# Substitutions in an antibody Fv against a SiaC family protein

The target was a SiaC family regulatory phosphoprotein domain-containing protein from Imperialibacter.

Target sequence: MEKVYIQATDYTPFVYFDPSTGLIELKGNSNPANSNSFYQKFIVELDEYVTHESGGLTANLSFHYFNTSSSKCIFNMLKKLHKMQEAGRCVTINWYYLEEDEEMREVGEDFSDILHMNFNFITIAA

Starting Fv, numbered sequentially along each chain: VH: QVQLVQSGAEVKKPGSSVKVSCKASGGTSIRDATSWVRQAPGQGLEWMGGIYPFYGAPNYAQKFQGRVTITADESTSTAYMELSSLRSEDTAVYYCARVGRGKYARHSLDVWGQGTMVTVSS VL: QSVLTQPPSVSGAPGQRVTISCTGGNSKYGLDGPIHWYQQLPGAAPKLLIYGGSQRASGVPDRFSGSQSGTSASLAITGLQADDEADYYCQSFIKSVQRFFFGGGTQLTVL

The predicted pose of the binder on its target:
Amino acid sequence: MEKVYIQATDYTPFVYFDPSTGLIELKGNSNPANSNSFYQKFIVELDEYVTHESGGLTANLSFHYFNTSSSKCIFNMLKKLHKMQEAGRCVTINWYYLEEDEEMREVGEDFSDILHMNFNFITIAA
Amino acid sequence: QVQLVQSGAEVKKPGSSVKVSCKASGGTSIRDATSWVRQAPGQGLEWMGGIYPFYGAPNYAQKFQGRVTITADESTSTAYMELSSLRSEDTAVYYCARVGRGKYARHSLDVWGQGTMVTVSS
Amino acid sequence: QSVLTQPPSVSGAPGQRVTISCTGGNSKYGLDGPIHWYQQLPGAAPKLLIYGGSQRASGVPDRFSGSQSGTSASLAITGLQADDEADYYCQSFIKSVQRFFFGGGTQLTVL
Repeated sequence: MEKVYIQATDYTPFVYFDPSTGLIELKGNSNPANSNSFYQKFIVELDEYVTHESGGLTANLSFHYFNTSSSKCIFNMLKKLHKMQEAGRCVTINWYYLEEDEEMREVGEDFSDILHMNFNFITIAA
Repeated sequence: QVQLVQSGAEVKKPGSSVKVSCKASGGTSIRDATSWVRQAPGQGLEWMGGIYPFYGAPNYAQKFQGRVTITADESTSTAYMELSSLRSEDTAVYYCARVGRGKYARHSLDVWGQGTMVTVSS
Repeated sequence: QSVLTQPPSVSGAPGQRVTISCTGGNSKYGLDGPIHWYQQLPGAAPKLLIYGGSQRASGVPDRFSGSQSGTSASLAITGLQADDEADYYCQSFIKSVQRFFFGGGTQLTVL
């Protein structure tokens, strides 16, 4: 398993995955031309961690925007974390959103409901 | 305005299945969830289950696990509820309803279909 | 026993005030969310009346009001009118089991 580090651009988020500490950080805007291609390396390394390790995982998710195809990629990532949780592993989801961004809060609530996972909803000052 | 239009009334024999449709129009979103609620004659409202169409994620009330199947066609904004192994006790009006959005309206049912009467008799 | 408990019926004369209670404190799941209220006129589909414990849905007159404290909620109707004669339901979503629950309904009669 390799650490994943992708620097943010105006159209793609910061992506960080450290298997040694069980930390995921996704931050910024997600509007890639091909969301599956953009997230592929991160998903491959996450699958390796989920399959071959026994440790927990903390995900810090701080999106300002993501397009429809990104939302499916994020949802599928969260499904993998749910499977870890069902296997008894410790999973913490921190969903950061701007206080005025009701829609971003609601997307997090939708994912939490659909997946039967508790999220920590954390406001960010503008 | 979001409107929910359901398929017409049905008369069914015991042991058969029924599939009710619920078409949404006006202002739909990938996050719109649809719930199904039934009401037997003279009885109260009973939640059956629901679905988030874009994510294909159904959720069922415990009472109906194994008998109900809720699906959606994202391209037509239509949800479906199928109830199998029908009994006379399944005679009811079946409603679809949209799950509300927003800080205060989350998990309310803010738009309702007109209802579909399903009669189960031999 | 339902997760949300309502009285089966209430009555009042025109112009009077009535209240309808909804309690979830005795359920095995524990009530952890807001109570929503629905009006069902005879022969009609239910209609959202009050949401988030106390917010009126669009077009609902201010003589309808809701309040909630913990696991107990109340719907109040002042200035009763004959057209208020209907069934009233409370509803909540219980996050621990990810399910919707309705109260048993309250039949309001205007005498």

All structures and binding effects described here were predicted by computation, not measured in a laboratory.

Round 1. Once light-chain Ile35Val was in place, the binder was predicted to bind about as before. Neither side chain at this CDR-L1 position made steady contact with the target, so removing a methylene group probably mattered little. The starting Fv remained the working design.

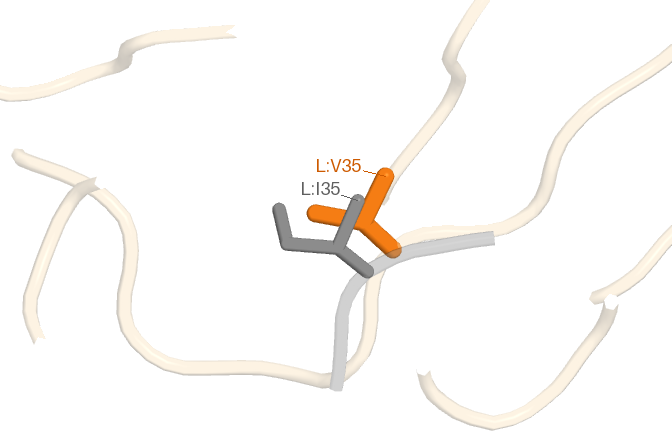
Light-chain Ile35Val, with the old side chain in gray and the new in orange; target residues, blue in other close-ups, are too distant to be drawn. The close-ups each come from a single predicted structure, whose polar contacts are dashed; the description keeps to bonds found in a majority of the models.

Round 2. Heavy-chain Tyr52Trp/Tyr55Phe/Gly102Ser counted as a loss for predicted binding and was dropped. In CDR-H2, Tyr52 had rested against target Asp110 and Ile114, whereas tryptophan kept only Ile114. Phe55 preserved the tyrosine's hydrophobic contacts with target Phe75, Phe111 and Ile114. In CDR-H3, Ser102 lost glycine's backbone hydrogen bond to target Glu106, and heavy-chain Arg106 lost its salt bridge to the same glutamate. No single substitution could be blamed.

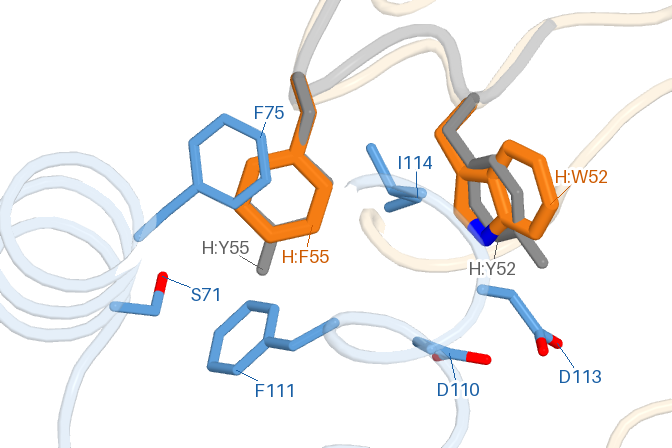
Heavy-chain Tyr55Phe and Tyr52Trp beside target Ser71, Phe75, Asp110, Phe111, Asp113 and Ile114.

Round 3. If heavy-chain Phe54Tyr was made, binding was expected to be comparable. Both rings lay against target Thr68 and Lys72, and the new hydroxyl added a hydrogen bond to the Thr68 backbone. That bond may merely have repaid the cost of taking the hydroxyl out of water. Phenylalanine was kept.

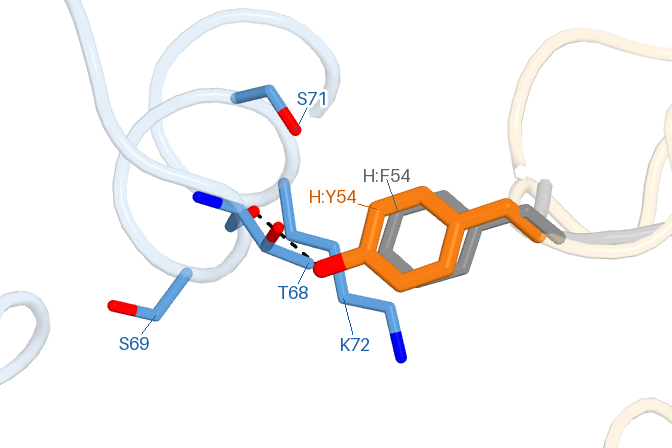
Heavy-chain Phe54Tyr beside target Thr68, Ser69, Ser71 and Lys72.

Round 4. With heavy-chain Arg31Glu/Gly102Asp, the binder appeared in the prediction to bind far less tightly. Arg31, in CDR-H1, had packed against target Glu103 and Val107 and formed salt bridges with Glu103 and Asp110, while heavy-chain Gly102 had bonded to target Glu106. The variant could not be placed reliably on the target, so its contacts were unknown. Repulsion between two new carboxylates and an acidic surface was a plausible cause, and the pair was rejected.

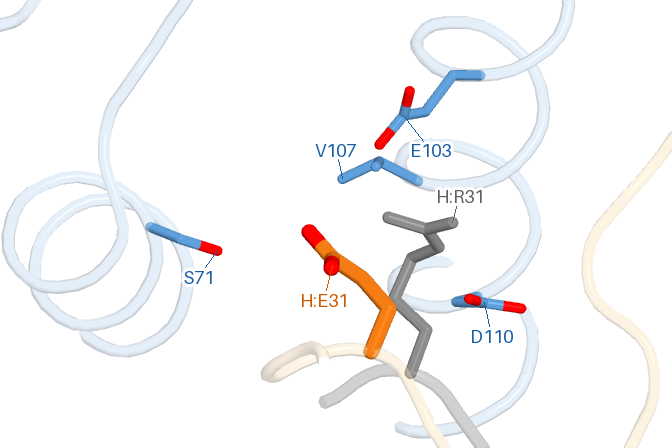
Heavy-chain Arg31Glu with target Ser71, Glu103, Val107 and Asp110.

Round 5. Once heavy-chain Val99Arg was introduced, the binder was predicted to hold the target more tightly, and this became the working design. Neither residue at this CDR-H3 position touched the target steadily, but its surroundings changed. Heavy-chain Arg31 gained packing and a salt bridge with target Glu106, and heavy-chain Tyr55 gained a hydrogen bond to target Ser71. Two hydrogen bonds to target Glu106, from heavy-chain Gly102 and Arg106, disappeared. The benefit was presumably indirect, arising from loop adjustment or added positive charge near an acidic helix.

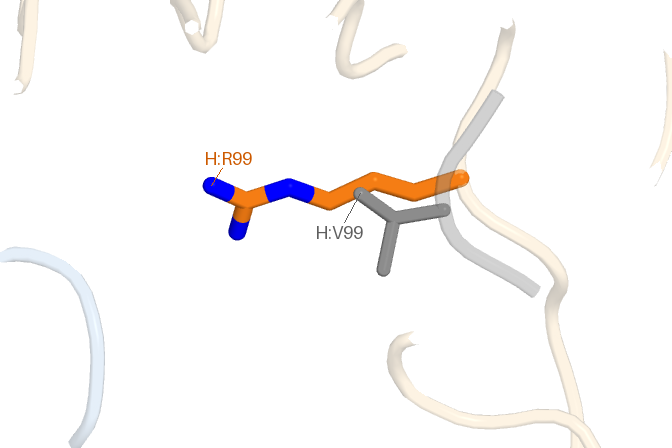
Heavy-chain Val99Arg, with no target residue near enough to be drawn.

Round 6. Heavy-chain Arg106Glu amounted to a large loss in predicted binding and was discarded. This CDR-H3 arginine had formed salt bridges with target Glu106, Asp110 and Asp113, packed against Glu109 and Asp110, and bonded to the Glu109 backbone. Glutamate found a salt bridge with target Arg105 but sat close to the like charge of Glu109. Heavy-chain Arg99 picked up target Asp110, while the links from heavy-chain Tyr55 to target Ser71 and light-chain Lys95 to target Asp113 broke. The new ion pairs apparently could not replace arginine's network.

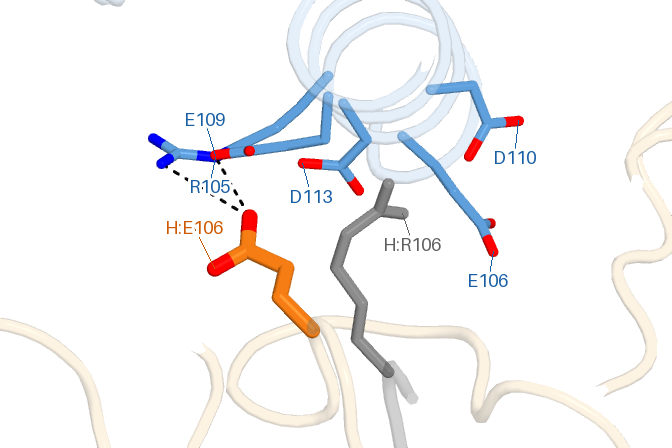
Heavy-chain Arg106Glu among target Arg105, Glu106, Glu109, Asp110 and Asp113.

Round 7. If heavy-chain Arg106Ile was made, binding was likely to be far poorer. Isoleucine made no lasting target contact, although the backbone bond from heavy-chain Gly102 to target Glu106 returned. Since an uncharged replacement also fared badly, repulsion was probably not the whole story in the previous round: arginine's reach and its guanidinium group, able to engage several partners at once, seemed valuable in themselves. Arginine stayed.

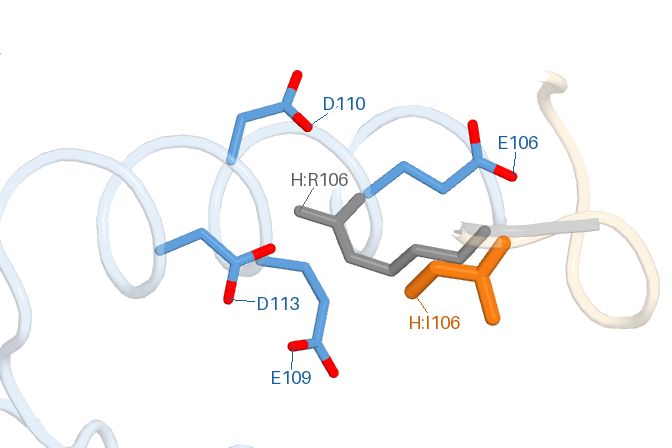
Heavy-chain Arg106Ile facing target Glu106, Glu109, Asp110 and Asp113.

Round 8. With heavy-chain Phe54Leu/Pro58Ala and light-chain Phe93Trp, the modelled binder appeared to bind far more tightly, and all three entered the working design. In CDR-L3, Phe93 had only grazed target Asp113, whereas the larger indole packed against it. Heavy-chain Leu54 kept target Lys72 but gave up Thr68, and position 58 had no steady contact either way. At target Glu106, heavy-chain Gly102 regained its backbone bond and heavy-chain Arg31 lost its hold. The tryptophan offered a visible explanation, but its share was not isolated.

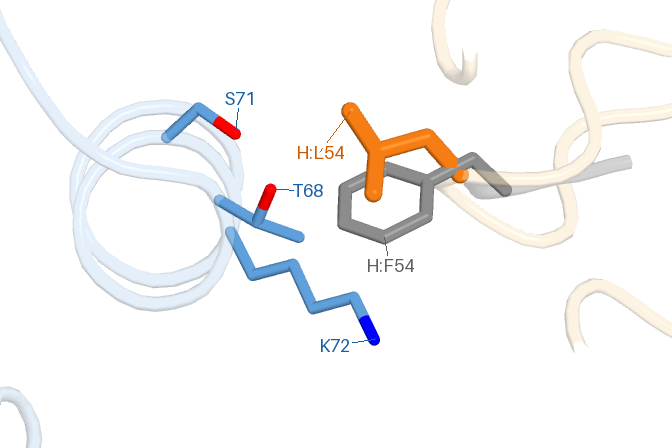
Heavy-chain Phe54Leu beside target Thr68, Ser71 and Lys72.

Round 9. Once heavy-chain Arg31Trp/Ala57Pro and light-chain Lys95Leu were in place, predicted binding was far looser, and the set was abandoned. Heavy-chain Arg31 had by then packed only on target Val107; tryptophan added Phe66, Ser71 and a hydrogen bond to Glu103. Heavy-chain Pro57 lost alanine's contact with target Ile114, and light-chain position 95 remained at the fringe of the interface. The broader contact of Trp31 was perhaps outweighed by the removal of two positive charges or by proline's constraint on CDR-H2.

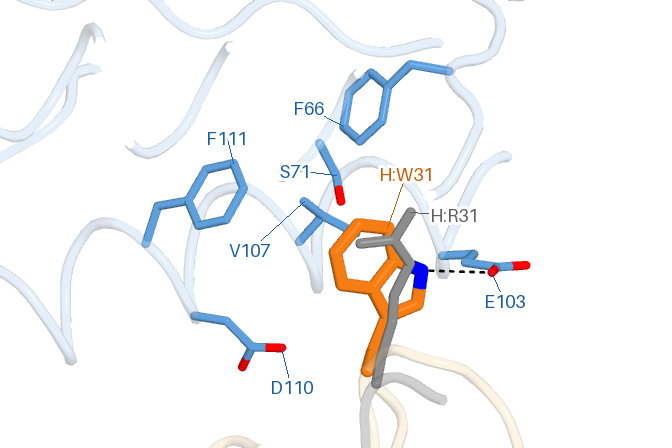
Heavy-chain Arg31Trp with target Phe66, Ser71, Glu103, Val107, Asp110 and Phe111.

Round 10. Heavy-chain Ile30Glu/Arg106Asn rated as a setback for predicted binding and was not retained. Glu30 exchanged isoleucine's packing on target Thr68 for a hydrogen bond, and Asn106 did the same at target Glu109, arginine's only steady partner in this working design. Light-chain Gln98 also gained a hydrogen bond to target His116. The added bonds may have been worth less than the lost packing and the shift toward negative charge.

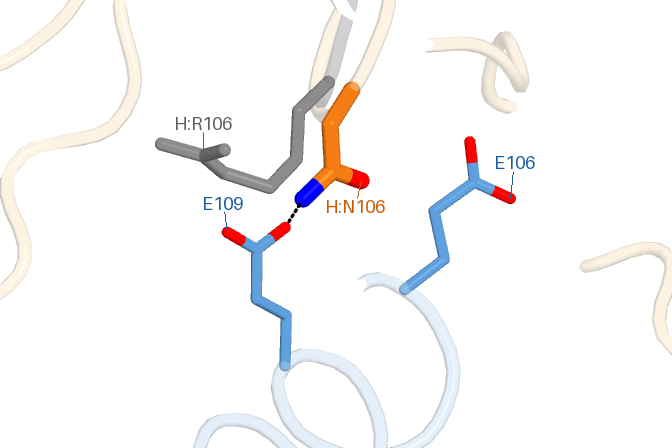
Heavy-chain Arg106Asn beside target Glu106 and Glu109.

Round 11. If heavy-chain Ala57Tyr and light-chain Trp93Asn were made together, binding was expected to be much poorer. Tyr57, despite its bulk, reached only target Ile114, as alanine had. The small, polar Asn93 lost tryptophan's packing on target Asp113. This fitted a useful role for the indole, although a cost from the tyrosine could not be excluded. Neither was carried forward.

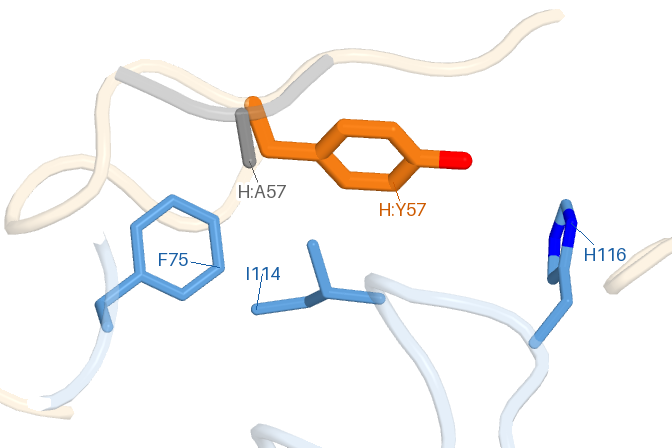
Heavy-chain Ala57Tyr with target Phe75, Ile114 and His116.

Round 12. With heavy-chain Ile30Ala/Lys103Asn, the binder appeared to bind about as tightly in the prediction, and the working design stood. Ala30 retained only a glancing contact with target Thr68. In CDR-H3, Lys103 had merely brushed target Glu106, while asparagine formed a hydrogen bond to target Glu102. Either both positions were tolerant or a loss and a gain cancelled.

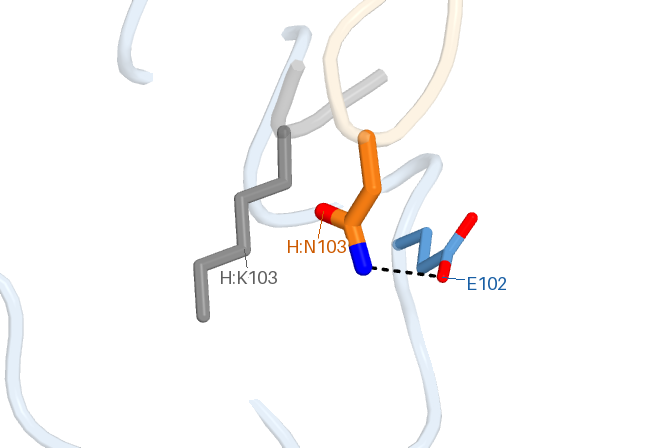
Heavy-chain Lys103Asn beside target Glu102.

Round 13. Once heavy-chain Arg106Lys and light-chain Gln98Met were introduced, the binder was predicted to bind more loosely, and both were set aside. Lys106 kept the packing on target Glu109 and added salt bridges with Glu109 and Asp113, so its contacts did not explain the decline. In CDR-L3, Met98 still lay against target His116 but lacked glutamine's hydrogen bond to the backbone of target Asp113. That loss may have contributed, but lysine was never tested alone.

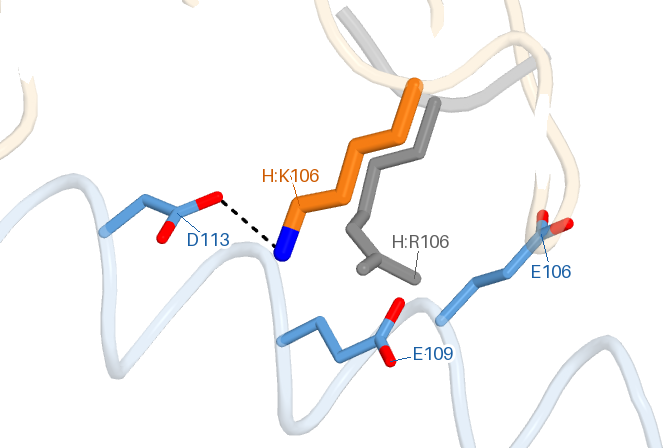
Heavy-chain Arg106Lys with target Glu106, Glu109 and Asp113.

Round 14. Heavy-chain Tyr52Lys/Gly102Arg counted as a heavy loss for predicted binding and was rejected. Lys52 stayed against target Asp110 and formed a salt bridge with it, but surrendered tyrosine's contact with Ile114. Arg102 hardly reached target Glu106 and lost glycine's backbone bond. New packing by heavy-chain Ile30 on target Phe66 and Val107, and by heavy-chain Arg31 on target Glu106, did not compensate. Positive charge apparently could not stand in for a fitted ring or a flexible glycine.

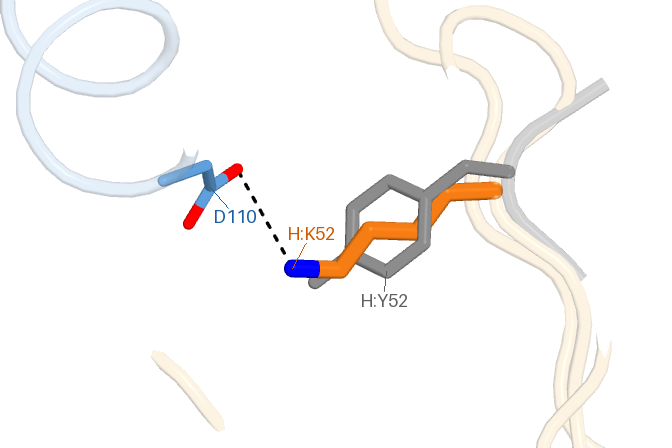
Heavy-chain Tyr52Lys beside target Asp110, with the old binder laid onto the new pose.

Round 15. If heavy-chain Pro53Glu/Leu54Ile was made, binding was likely to be better, and both substitutions joined the working design. Ile54 packed on target Thr68 as well as Lys72, where leucine had reached only Lys72; position 53 had no steady contact before or after. Heavy-chain Ile30 gained target Val107, and heavy-chain Arg31 gained target Glu103 and Glu106. Meanwhile heavy-chain Ala57 left target Ile114, and heavy-chain Gly102 lost its backbone bond. Isoleucine's branching may have fitted better, or removing proline may have let the loop resettle.

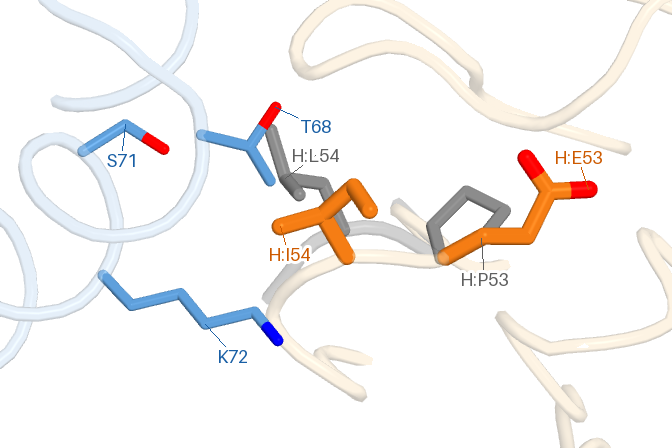
Heavy-chain Leu54Ile and Pro53Glu with target Thr68, Ser71 and Lys72.

The best design overall came from round 15 and carried heavy-chain Pro53Glu/Phe54Ile/Pro58Ala/Val99Arg and light-chain Phe93Trp. It was predicted to bind far better than the starting Fv, with a confidently modelled interface.

Final sequence: VH: QVQLVQSGAEVKKPGSSVKVSCKASGGTSIRDATSWVRQAPGQGLEWMGGIYEIYGAANYAQKFQGRVTITADESTSTAYMELSSLRSEDTAVYYCARRGRGKYARHSLDVWGQGTMVTVSS VL: QSVLTQPPSVSGAPGQRVTISCTGGNSKYGLDGPIHWYQQLPGAAPKLLIYGGSQRASGVPDRFSGSQSGTSASLAITGLQADDEADYYCQSWIKSVQRFFFGGGTQLTVL

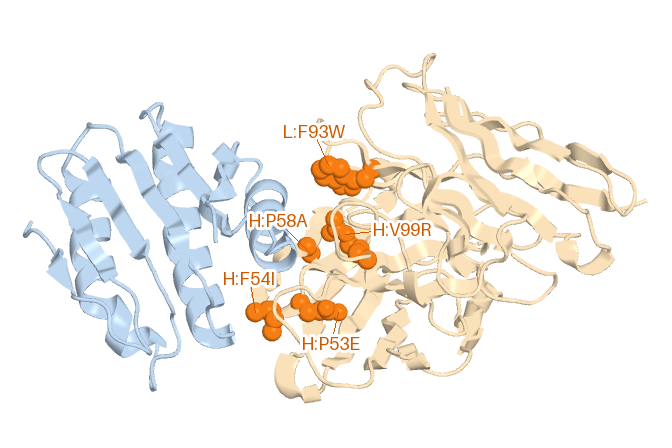
The final complex, with the target in pale blue, the binder in pale orange and the side chains that differ from the start as orange spheres.

The predictions favored arginines placed against the target's acidic helix. Heavy-chain Arg106, the best-supported requirement, bridged target Glu106, Asp110 and Asp113, while heavy-chain Arg31 bridged target Glu103 and Asp110. Heavy-chain Arg99 helped without steady contact. Around target Asp113, the final model placed a hydrogen bond from heavy-chain His107, the large ring of light-chain Trp93 and the amide of light-chain Gln98, which also engaged target His116.

Beside this charged surface, the predictions favored close packing: heavy-chain Tyr55 on target Ser71, Phe75, Phe111 and Ile114, heavy-chain Tyr52 on target Asp110 and Ile114, and a branched aliphatic residue at heavy-chain 54 on target Thr68 and Lys72. Heavy-chain Ile30 covered target Thr68 and Val107, and heavy-chain framework Glu74 paired with target Lys72.

The predictions argued against acidic residues facing the acidic helix and against replacing heavy-chain Arg106. Changes to heavy-chain Arg31, Tyr52, Ala57 or Gly102, or a small residue at light-chain 93, also accompanied losses, though only in combinations. An extra hydrogen bond or salt bridge was not by itself a reliable sign of tighter predicted binding.